The site on UPF0102 protein Poras_0110, from Porphyromonas, asks a binder to cover greasy side chains while satisfying the polar groups around them. A helix displays M77, L78 and M81 between H74, R82 and Q85, and beside it a loop running through D90 and P92 leads into a strand bearing V93 and Y95. All structures and binding effects described here come from computation rather than measurement.

Target sequence: MALANELGAAGEKAAQRYLLSRRIRILEVNWRDPLCEIDIIASDGRYLLIVEVKSRMEYTATSPLDAINVAKAHQMMLGGMRYAQRMRIDLPVRYDVVEALYCPASDLFEIKYHRGYFPAEEIALQEALPHGSAQP

Starting nanobody: EVQLVESGGGLVQPGGSLRLSCAASGGTSSRYIMGWFRQAPGKEREFVAAIDMSLGIPAYADSVKGRFTISADNSKNTAYLQMNSLKPEDTAVYYCAKFSIGSPPDWGQGTLVTVSS

The predicted pose of the binder on its target:
Amino acid sequence: MALANELGAAGEKAAQRYLLSRRIRILEVNWRDPLCEIDIIASDGRYLLIVEVKSRMEYTATSPLDAINVAKAHQMMLGGMRYAQRMRIDLPVRYDVVEALYCPASDLFEIKYHRGYFPAEEIALQEALPHGSAQP
Amino acid sequence: EVQLVESGGGLVQPGGSLRLSCAASGGTSSRYIMGWFRQAPGKEREFVAAIDMSLGIPAYADSVKGRFTISADNSKNTAYLQMNSLKPEDTAVYYCAKFSIGSPPDWGQGTLVTVSS
């Protein structure tokens, strides 16, 4: 609880430092409105980047890529659409994931950056199958 | 290049109904959201409703929940906005929008909806 919050906050800071080191401009941190909540909104000049940060201890068995569910995917796309409209941004939108792996031995985060994590086909298959509700 | 063909709109009495449609053509076939924003005179453009075209998951602004229904026909790359129980404050130019992974946002030219008492 308290340790999990501290890990999450520290992981988000580490993610921000990493993105800045990659010449990515941070536009928003913890952006939220009534419909969506986005960890980081950024841009590298070519893309509007909607970034989810996943913090965890080193050696956790589960990959964040395995944990992105349909609700989170929907929230990220909705957030990108609403932010781009509000700020009148005419860039392609890309959805990225940053893993912030805390290494207790070094007291540092190892960052794994997944550009364009968002495989629409895989997410669509997971959610479209229950009973053929893809009808118009 | 993506083209958005908008239809619907017009003049309607309070309490009436209209149906907007927006058909997308061109562009890459990736996962995308379609939706509507509206802009009344002297106001900022605001979100109305959106739908994830592949999953069918809608989202609505609070001001239209329960009155508007967004739906999709993936075979025609078309989204529909059924607007019921229309009020004078719904008067605006309604803009269809398409947001695709890896592409810039695409915007329609807008459709005027007037609700007059």
């Amino acid at each position: 609880m308290a340790l999990a919050n501290e890990l999450g906050a520290a992981g988000e800071k580490a993610a921000q430092r990493y993105l800045l080191s990659r010449r990515i401009r941070i536009l928003e941190v913890n952006w939220r409105d009534p419909l969506c909540e986005i960890d980081i909104i950024a841009s590298d000049g070519r893309y509007l980047l909607i970034v989810e940060v996943k913090s965890r201890m080193e050696y956790t068995a589960t990959s964040p890529l395995d944990a992105i569910n349909v609700a989170k995917a929907h929230q990220m796309m909705l957030g990108g659409m609403r932010y781009a409209q509000r700020m009148r941004i005419d860039l392609p939108v890309r959805y990225d994931v940053v893993e912030a792996l805390y290494c207790p031995a070094s007291d540092l985060f190892e960052i794994k950056y997944h550009r364009g994590y968002f495989p629409a086909e895989e997410i669509a298959l997971q959610e479209a199958l229950p009973h053929g509700s893809a009808q118009p | 290049e993506v083209q958005l063909v908008e239809s619907g709109g017009g003049l309607v009495q309070p309490g009436g109904s209209l149906r907007l449609s927006c058909a997308a053509s061109g562009g890459t076939s990736s996962r995308y959201i379609m939706g509507w924003f509206r802009q009344a005179p002297g106001k900022e453009r605001e979100f109305v409703a959106a739908i994830d075209m592949s999953l069918g998951i809608p989202a609505y602004a609070d001001s239209v929940k329960g009155r508007f229904t967004i739906s999709a026909d993936n075979s025609k790359n078309t989204a529909y906005l059924q607007m019921n129980s229309l009020k004078p404050e719904d008067t605006a130019v309604y803009y269809c929008a398409k947001f695709s992974i890896g592409s810039p946002p695409d915007w329609g030219q807008g459709t005027l909806v007037t609700v007059s008492s």

Numbering runs sequentially along each chain and follows no antibody scheme. The nanobody begins as the working design, with its CDRs and part of its framework against the helix and CDR3 also reaching the strand.

## Variant 1: F99→Y

The binder's F99, in CDR3, rests on the target's M81. Under F99→Y, predicted affinity goes up, and this becomes the working design.

Y99 keeps the M81 contact, presumably because the ring survives. Elsewhere, the binder's I33 reaches M81 and its E44 forms a salt bridge with the target's R88, while its F47 leaves M81 and its P104 leaves D90. The hydroxyl has no evident partner, so the gain may lie in these adjustments.

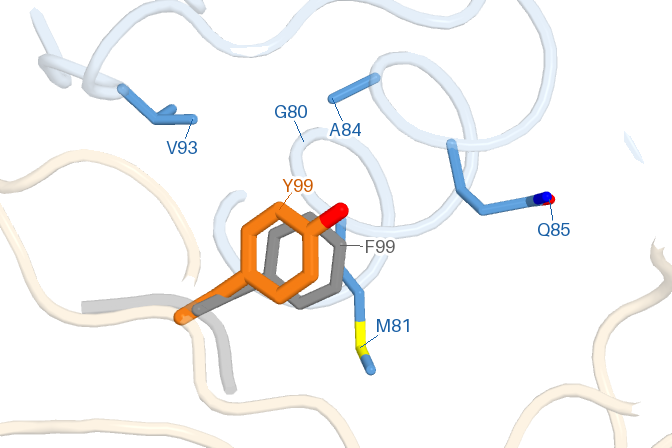
F99→Y beside the target's M81, A84 and V93, with the old side chain gray, the new one orange and target residues blue. In every panel, a dashed line is a polar contact in that particular model; only those that persist from model to model count as bonds in the text.

## Variant 2: Y99→L

Leucine replaces the binder's Y99, whose ring lies on the target's M81. The variant's modelled grip loosens, and tyrosine stays.

L99 touches G80, M81 and V93, and the binder's S103 gains a backbone hydrogen bond with V93. However, the binder's A50 loses M81 and its P105 loses D90. A flat ring may support the surrounding interface better than a branched chain does.

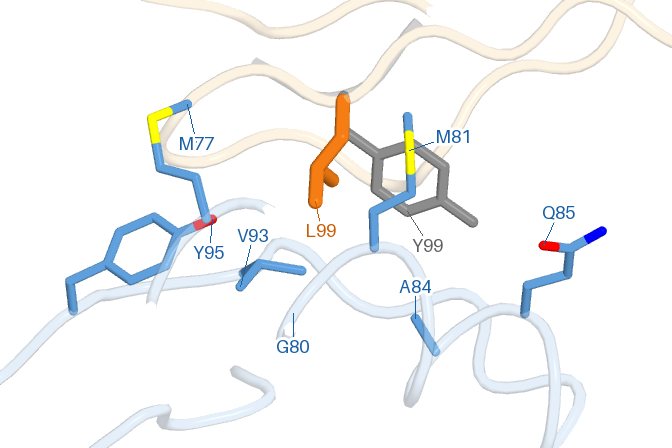
Y99→L near the target's G80, M81 and V93.

## Variant 3: A59→F

The binder's A59, in CDR2, meets the target's L78. Built from the working design, A59→F is predicted to be much the weaker binder and is dropped.

No reliable binding pose emerges. A gap that suits a methyl group probably cannot hold a phenyl ring.

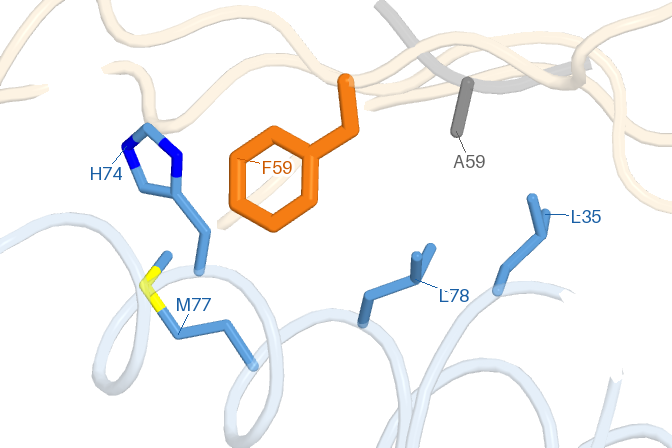
A59→F near the target's L35, H74 and L78.

## Variant 4: I57→Q + P105→I

The binder's I57, in CDR2, leans on the target's H74, and its P105, in CDR3, on D90. Under this pair, computed affinity falls sharply, and neither mutation is kept.

The complex cannot be placed with confidence. One mutation makes a nonpolar contact polar and the other removes a backbone constraint, but this variant cannot separate their effects.

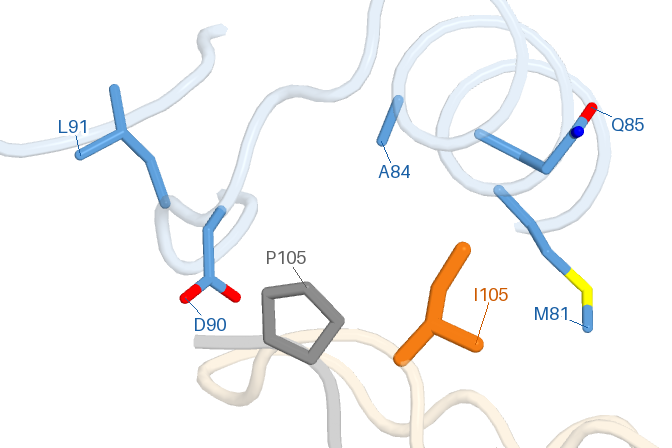
P105→I, one of the paired mutations, near the target's A84, Q85 and D90.

## Variant 5: P104→G + P105→A

These CDR3 prolines touch the target's P92 and D90, respectively. The predicted grip loosens greatly, so both remain.

The variant has no dependable pose. Losing both rings removes packing surface and probably leaves the loop more flexible and costlier to order.

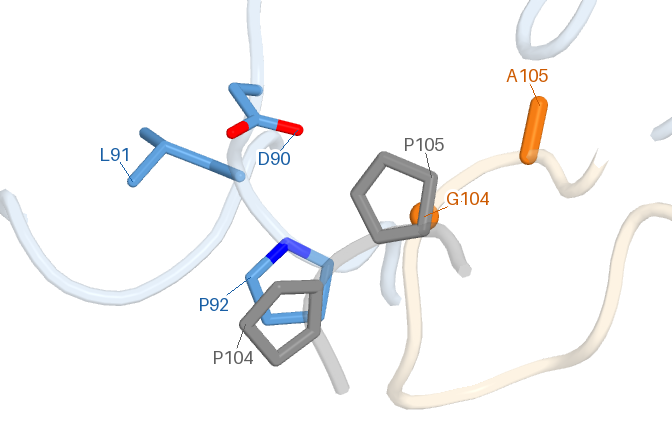
P104→G + P105→A beside the target's D90, L91 and P92.

## Variant 6: R31→K + S54→R

The binder's R31, in CDR1, lies against the target's M77, while its S54, in CDR2, has no lasting contact. The variant is expected to bind far more weakly than the working design and is set aside.

Its placement is uncertain. Lysine may retain arginine's charge without reproducing its packing, or the added bulk and charge at 54 may interfere.

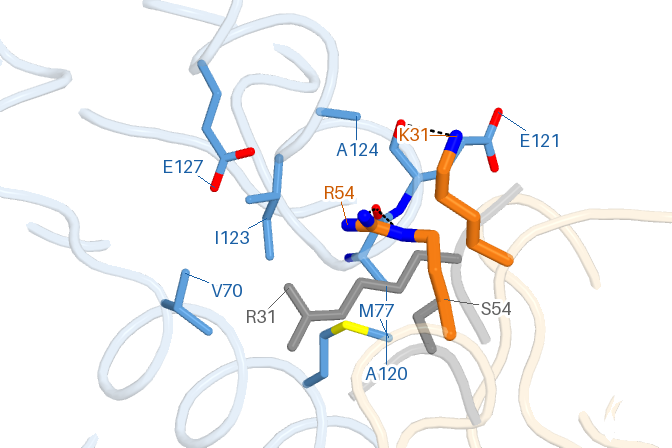
R31→K + S54→R near the target's M77, E121, I123 and E127.

## Variant 7: L55→D

The binder's L55, in CDR2, contacts the target's V70 and Q126. Under L55→D, modelled affinity drops steeply, and leucine stays.

No convincing pose remains. A carboxylate is costly to strip of water and is likely a poor partner for valine.

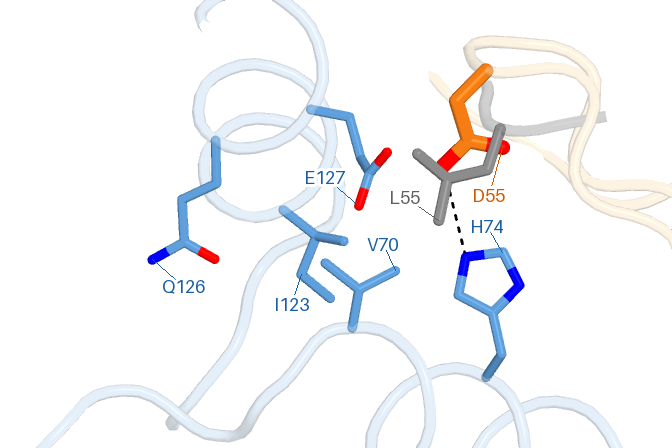
L55→D near the target's V70, Q126 and E127.

## Variant 8: A50→Y

The binder's A50, in CDR2, sits against the target's M81. The computed grip of A50→Y is far looser, and the mutation is discarded.

The variant finds no clear pose. With M81 already within reach of an alanine, there is probably little room for a ring.

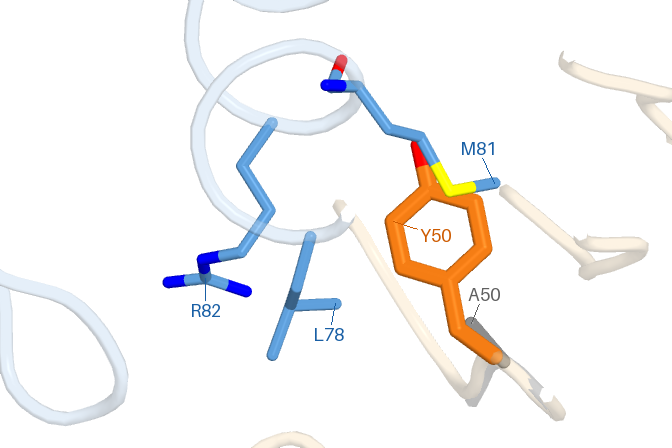
A50→Y laid onto the working design's pose, near the target's L78, M81 and R82.

## Variant 9: Y99→V

Valine takes the place of the binder's Y99 on the target's M81. This variant is predicted to be a much weaker binder, so tyrosine is retained.

V99 still touches M81, but the binder loses the E44 salt bridge to R88, the A50 contact with M81 and the P105 contact with D90. The order of tyrosine, leucine and valine suggests that this position needs reach and breadth as well as hydrophobicity.

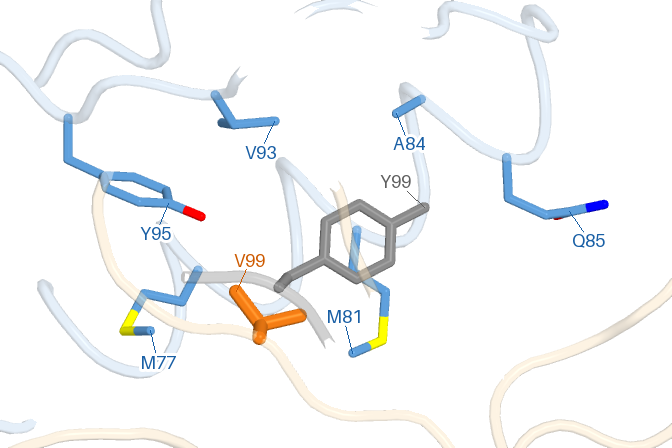
Y99→V near the target's M77, M81 and V93.

## Variant 10: Y32→L + S54→E

The binder's Y32, in CDR1, only grazes the target's M77, and its S54 has no regular partner. Under these mutations, predicted affinity goes down heavily, and neither is adopted.

No trustworthy pose results. So little direct contact is at stake that the contacts do not explain the loss.

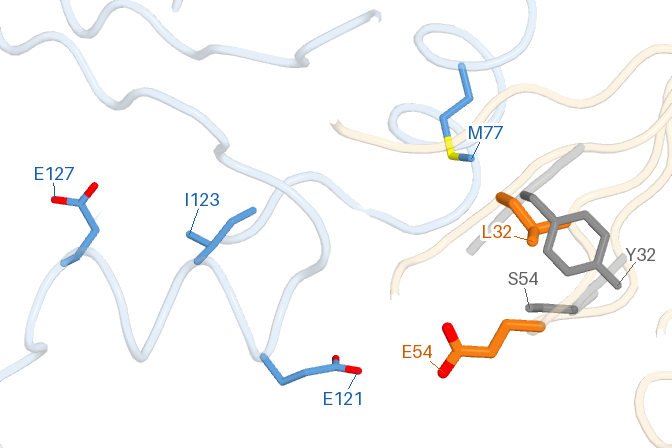
Y32→L + S54→E near the target's M77, E121 and E127.

## Variant 11: Y32→V + I57→E

The binder's Y32 skims the target's M77, and its I57 rests on H74. The modelled grip loosens, and the working design stands.

V32 still brushes M77 and E57 still contacts H74, which also gains packing and a hydrogen bond from the binder's D52. That bond may not repay partly burying a charge or losing the tyrosine ring, though neither cost is isolated.

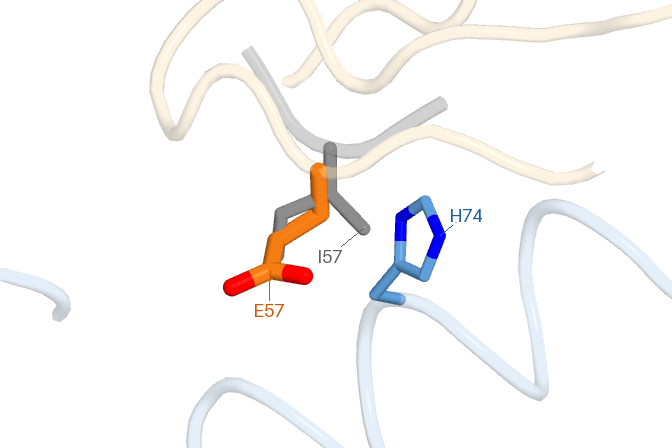
I57→E, one of the paired mutations, beside the target's H74.

## Variant 12: Y32→L

The binder's Y32, at the fringe of the target's M77, now changes alone. The variant is computed to be far weaker than the working design and is not kept.

Again the pose is unresolved, so Y32→L could account for variant 10 without S54→E. Tyrosine may help shape the binder's own loops, although the contacts do not explain why the valine-bearing pair suffers less.

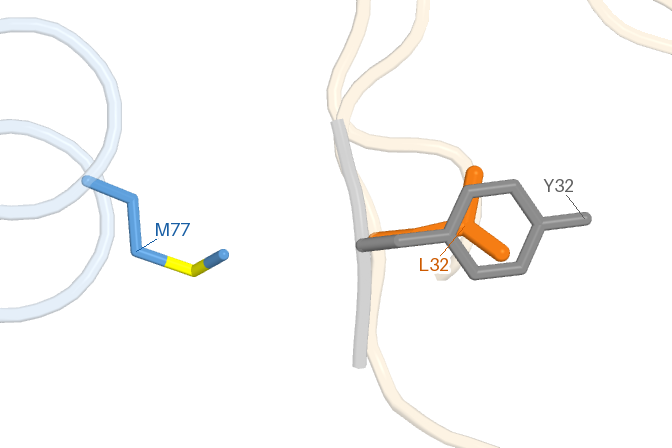
Y32→L laid onto the working design's pose, near the target's M77.

## Variant 13: A50→W

Tryptophan replaces the binder's A50, next to the target's M81. Under A50→W, expected affinity plunges, and alanine stays.

As with tyrosine here, no credible pose appears, which strengthens the inference that large rings crowd the helix.

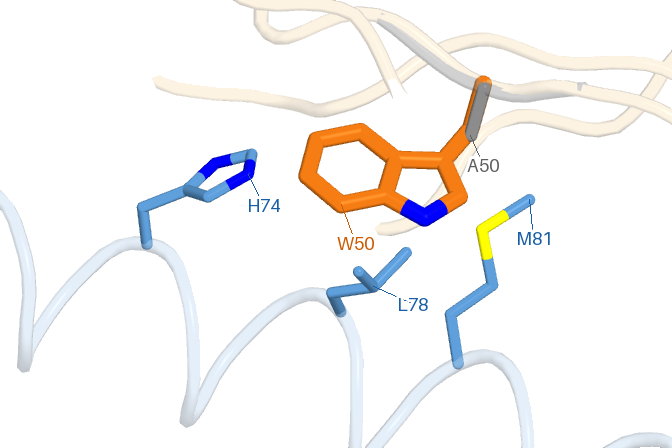
A50→W laid onto the working design's pose, near the target's H74, L78 and M81.

## Variant 14: S100→W + G102→I

In CDR3, S100 lightly touches the target's V93, and G102 forms a backbone-to-backbone hydrogen bond with it. The predicted grip slackens severely, and both mutations are dropped.

The binder has no settled position. Isoleucine may disfavor the backbone shape needed to pair with the strand, or tryptophan may simply not fit.

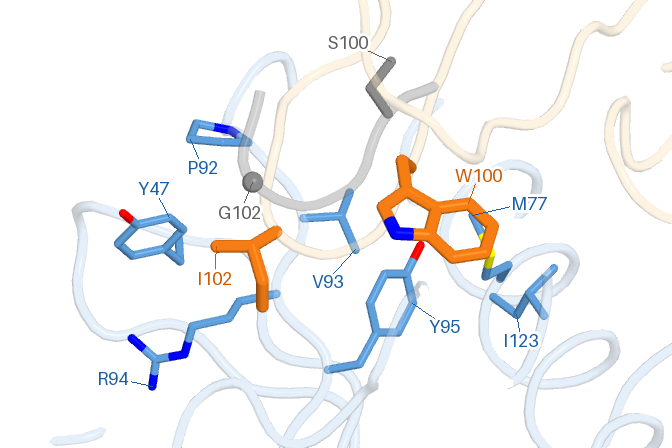
S100→W + G102→I laid onto the working design's pose, near the target's P92, V93 and Y95.

## Variant 15: R31→N

Asparagine replaces the binder's R31, which lies along the target's M77. In the model, this is much the weaker binder, so arginine remains.

No firm pose is found. A short amide probably cannot supply the packing of arginine's long side chain, and the charge is lost too.

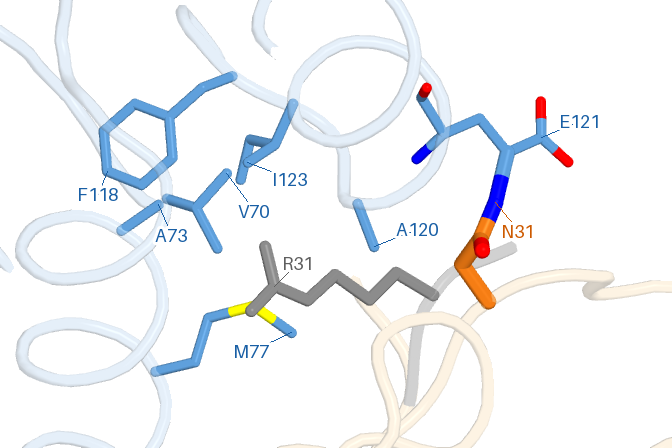
R31→N near the target's M77, E121 and I123.

## Variant 16: R31→I + I57→T

The binder's R31 and I57 contact the target's M77 and H74, respectively. Under this pair, computed affinity declines sharply, and the working design is unchanged.

The pose is indeterminate. Every variant lacking R31 fares badly, consistent with a need for arginine's shape, but the smaller, more polar T57 may also contribute.

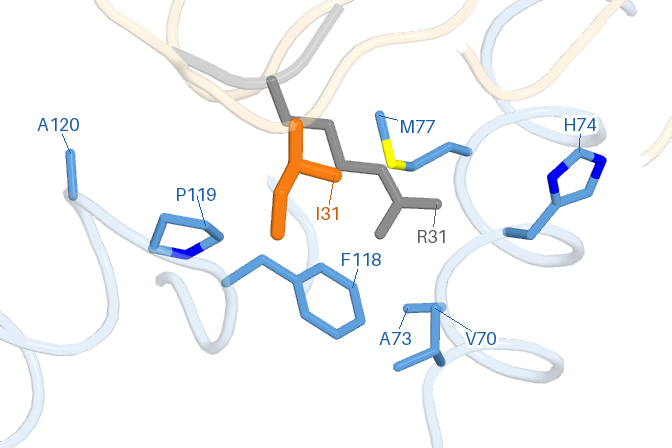
R31→I, one of the paired mutations, near the target's V70, M77 and F118.

## Variant 17: I101→T + P105→I

In CDR3, I101 packs against the target's Y95 and F118, and P105 against D90. The predicted grip tightens greatly, and this becomes the working design.

The pose shifts. T101 only brushes V93 and Y95, while I105 settles on the helix at A84 and Q85. The binder's Y99 adds contacts with G80 and A84, and its D52 with M77, although the E44 salt bridge and the A50 contact with M81 disappear. A smaller residue at 101 and a nonpolar branch at 105 may together seat CDR3 better on the helix, but neither can be credited alone.

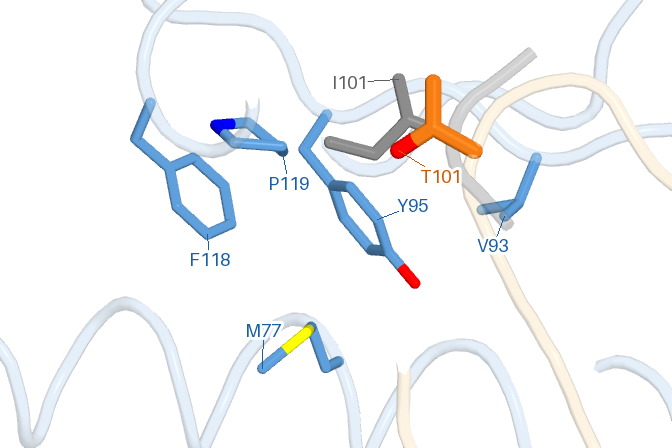
I101→T, one of the paired mutations, near the target's V93, Y95 and F118.

## Variant 18: I57→Q

Glutamine replaces the binder's I57, which still rests on the target's H74. Built from the new working design, the variant is predicted to bind far more weakly and is dropped.

It yields no reliable pose, which points to I57→Q as the likelier cause of the loss in variant 4. Every variant with a polar residue here loses ground, suggesting that H74 prefers nonpolar cover.

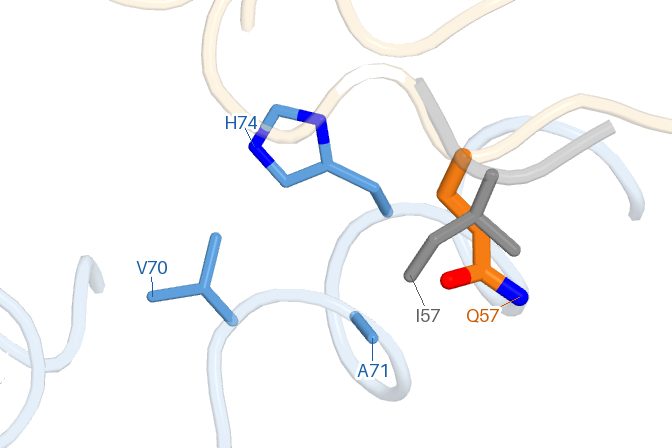
I57→Q near the target's V70, A71 and H74.

## The final design and the site's preferences

The best design overall is variant 17, carrying F99→Y + I101→T + P105→I. It is predicted to bind far better than the starting nanobody, with a confidently modelled interface.

Final sequence: EVQLVESGGGLVQPGGSLRLSCAASGGTSSRYIMGWFRQAPGKEREFVAAIDMSLGIPAYADSVKGRFTISADNSKNTAYLQMNSLKPEDTAVYYCAKYSTGSPIDWGQGTLVTVSS

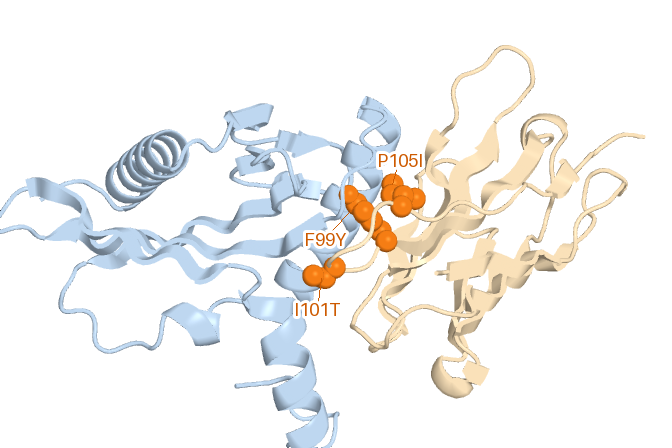
The final complex, with the target pale blue, the binder pale orange and side chains that differ from the start as orange spheres.

The predictions favor broad, largely nonpolar coverage of the target's helix. The binder's R31, I33 and D52 meet M77, its I33, F47 and A59 meet L78, and its I57 covers H74. Framework residues take part, with F37 on M81 and Q85, and W107 on Q85, which also hydrogen-bonds with the binder's R45 backbone.

In CDR3, they favor an aromatic residue at 99, preferably tyrosine, which in the final pose spans the target's G80, M81, A84 and V93 and hydrogen-bonds to the L91 backbone. G102 pairs with the V93 backbone, and P104 rests on the target's loop from D90 to P92. Threonine at 101 and isoleucine at 105 are supported as a pair.

The predictions also favor keeping arginine at 31, tyrosine at 32, small side chains at 50 and 59, and nonpolar ones at 55 and 57. They argue against rings where alanine already reaches the helix, polar replacements over V70 or H74, shrinking residue 99, adding bulk at both 100 and 102, and trading both CDR3 prolines for small, flexible residues.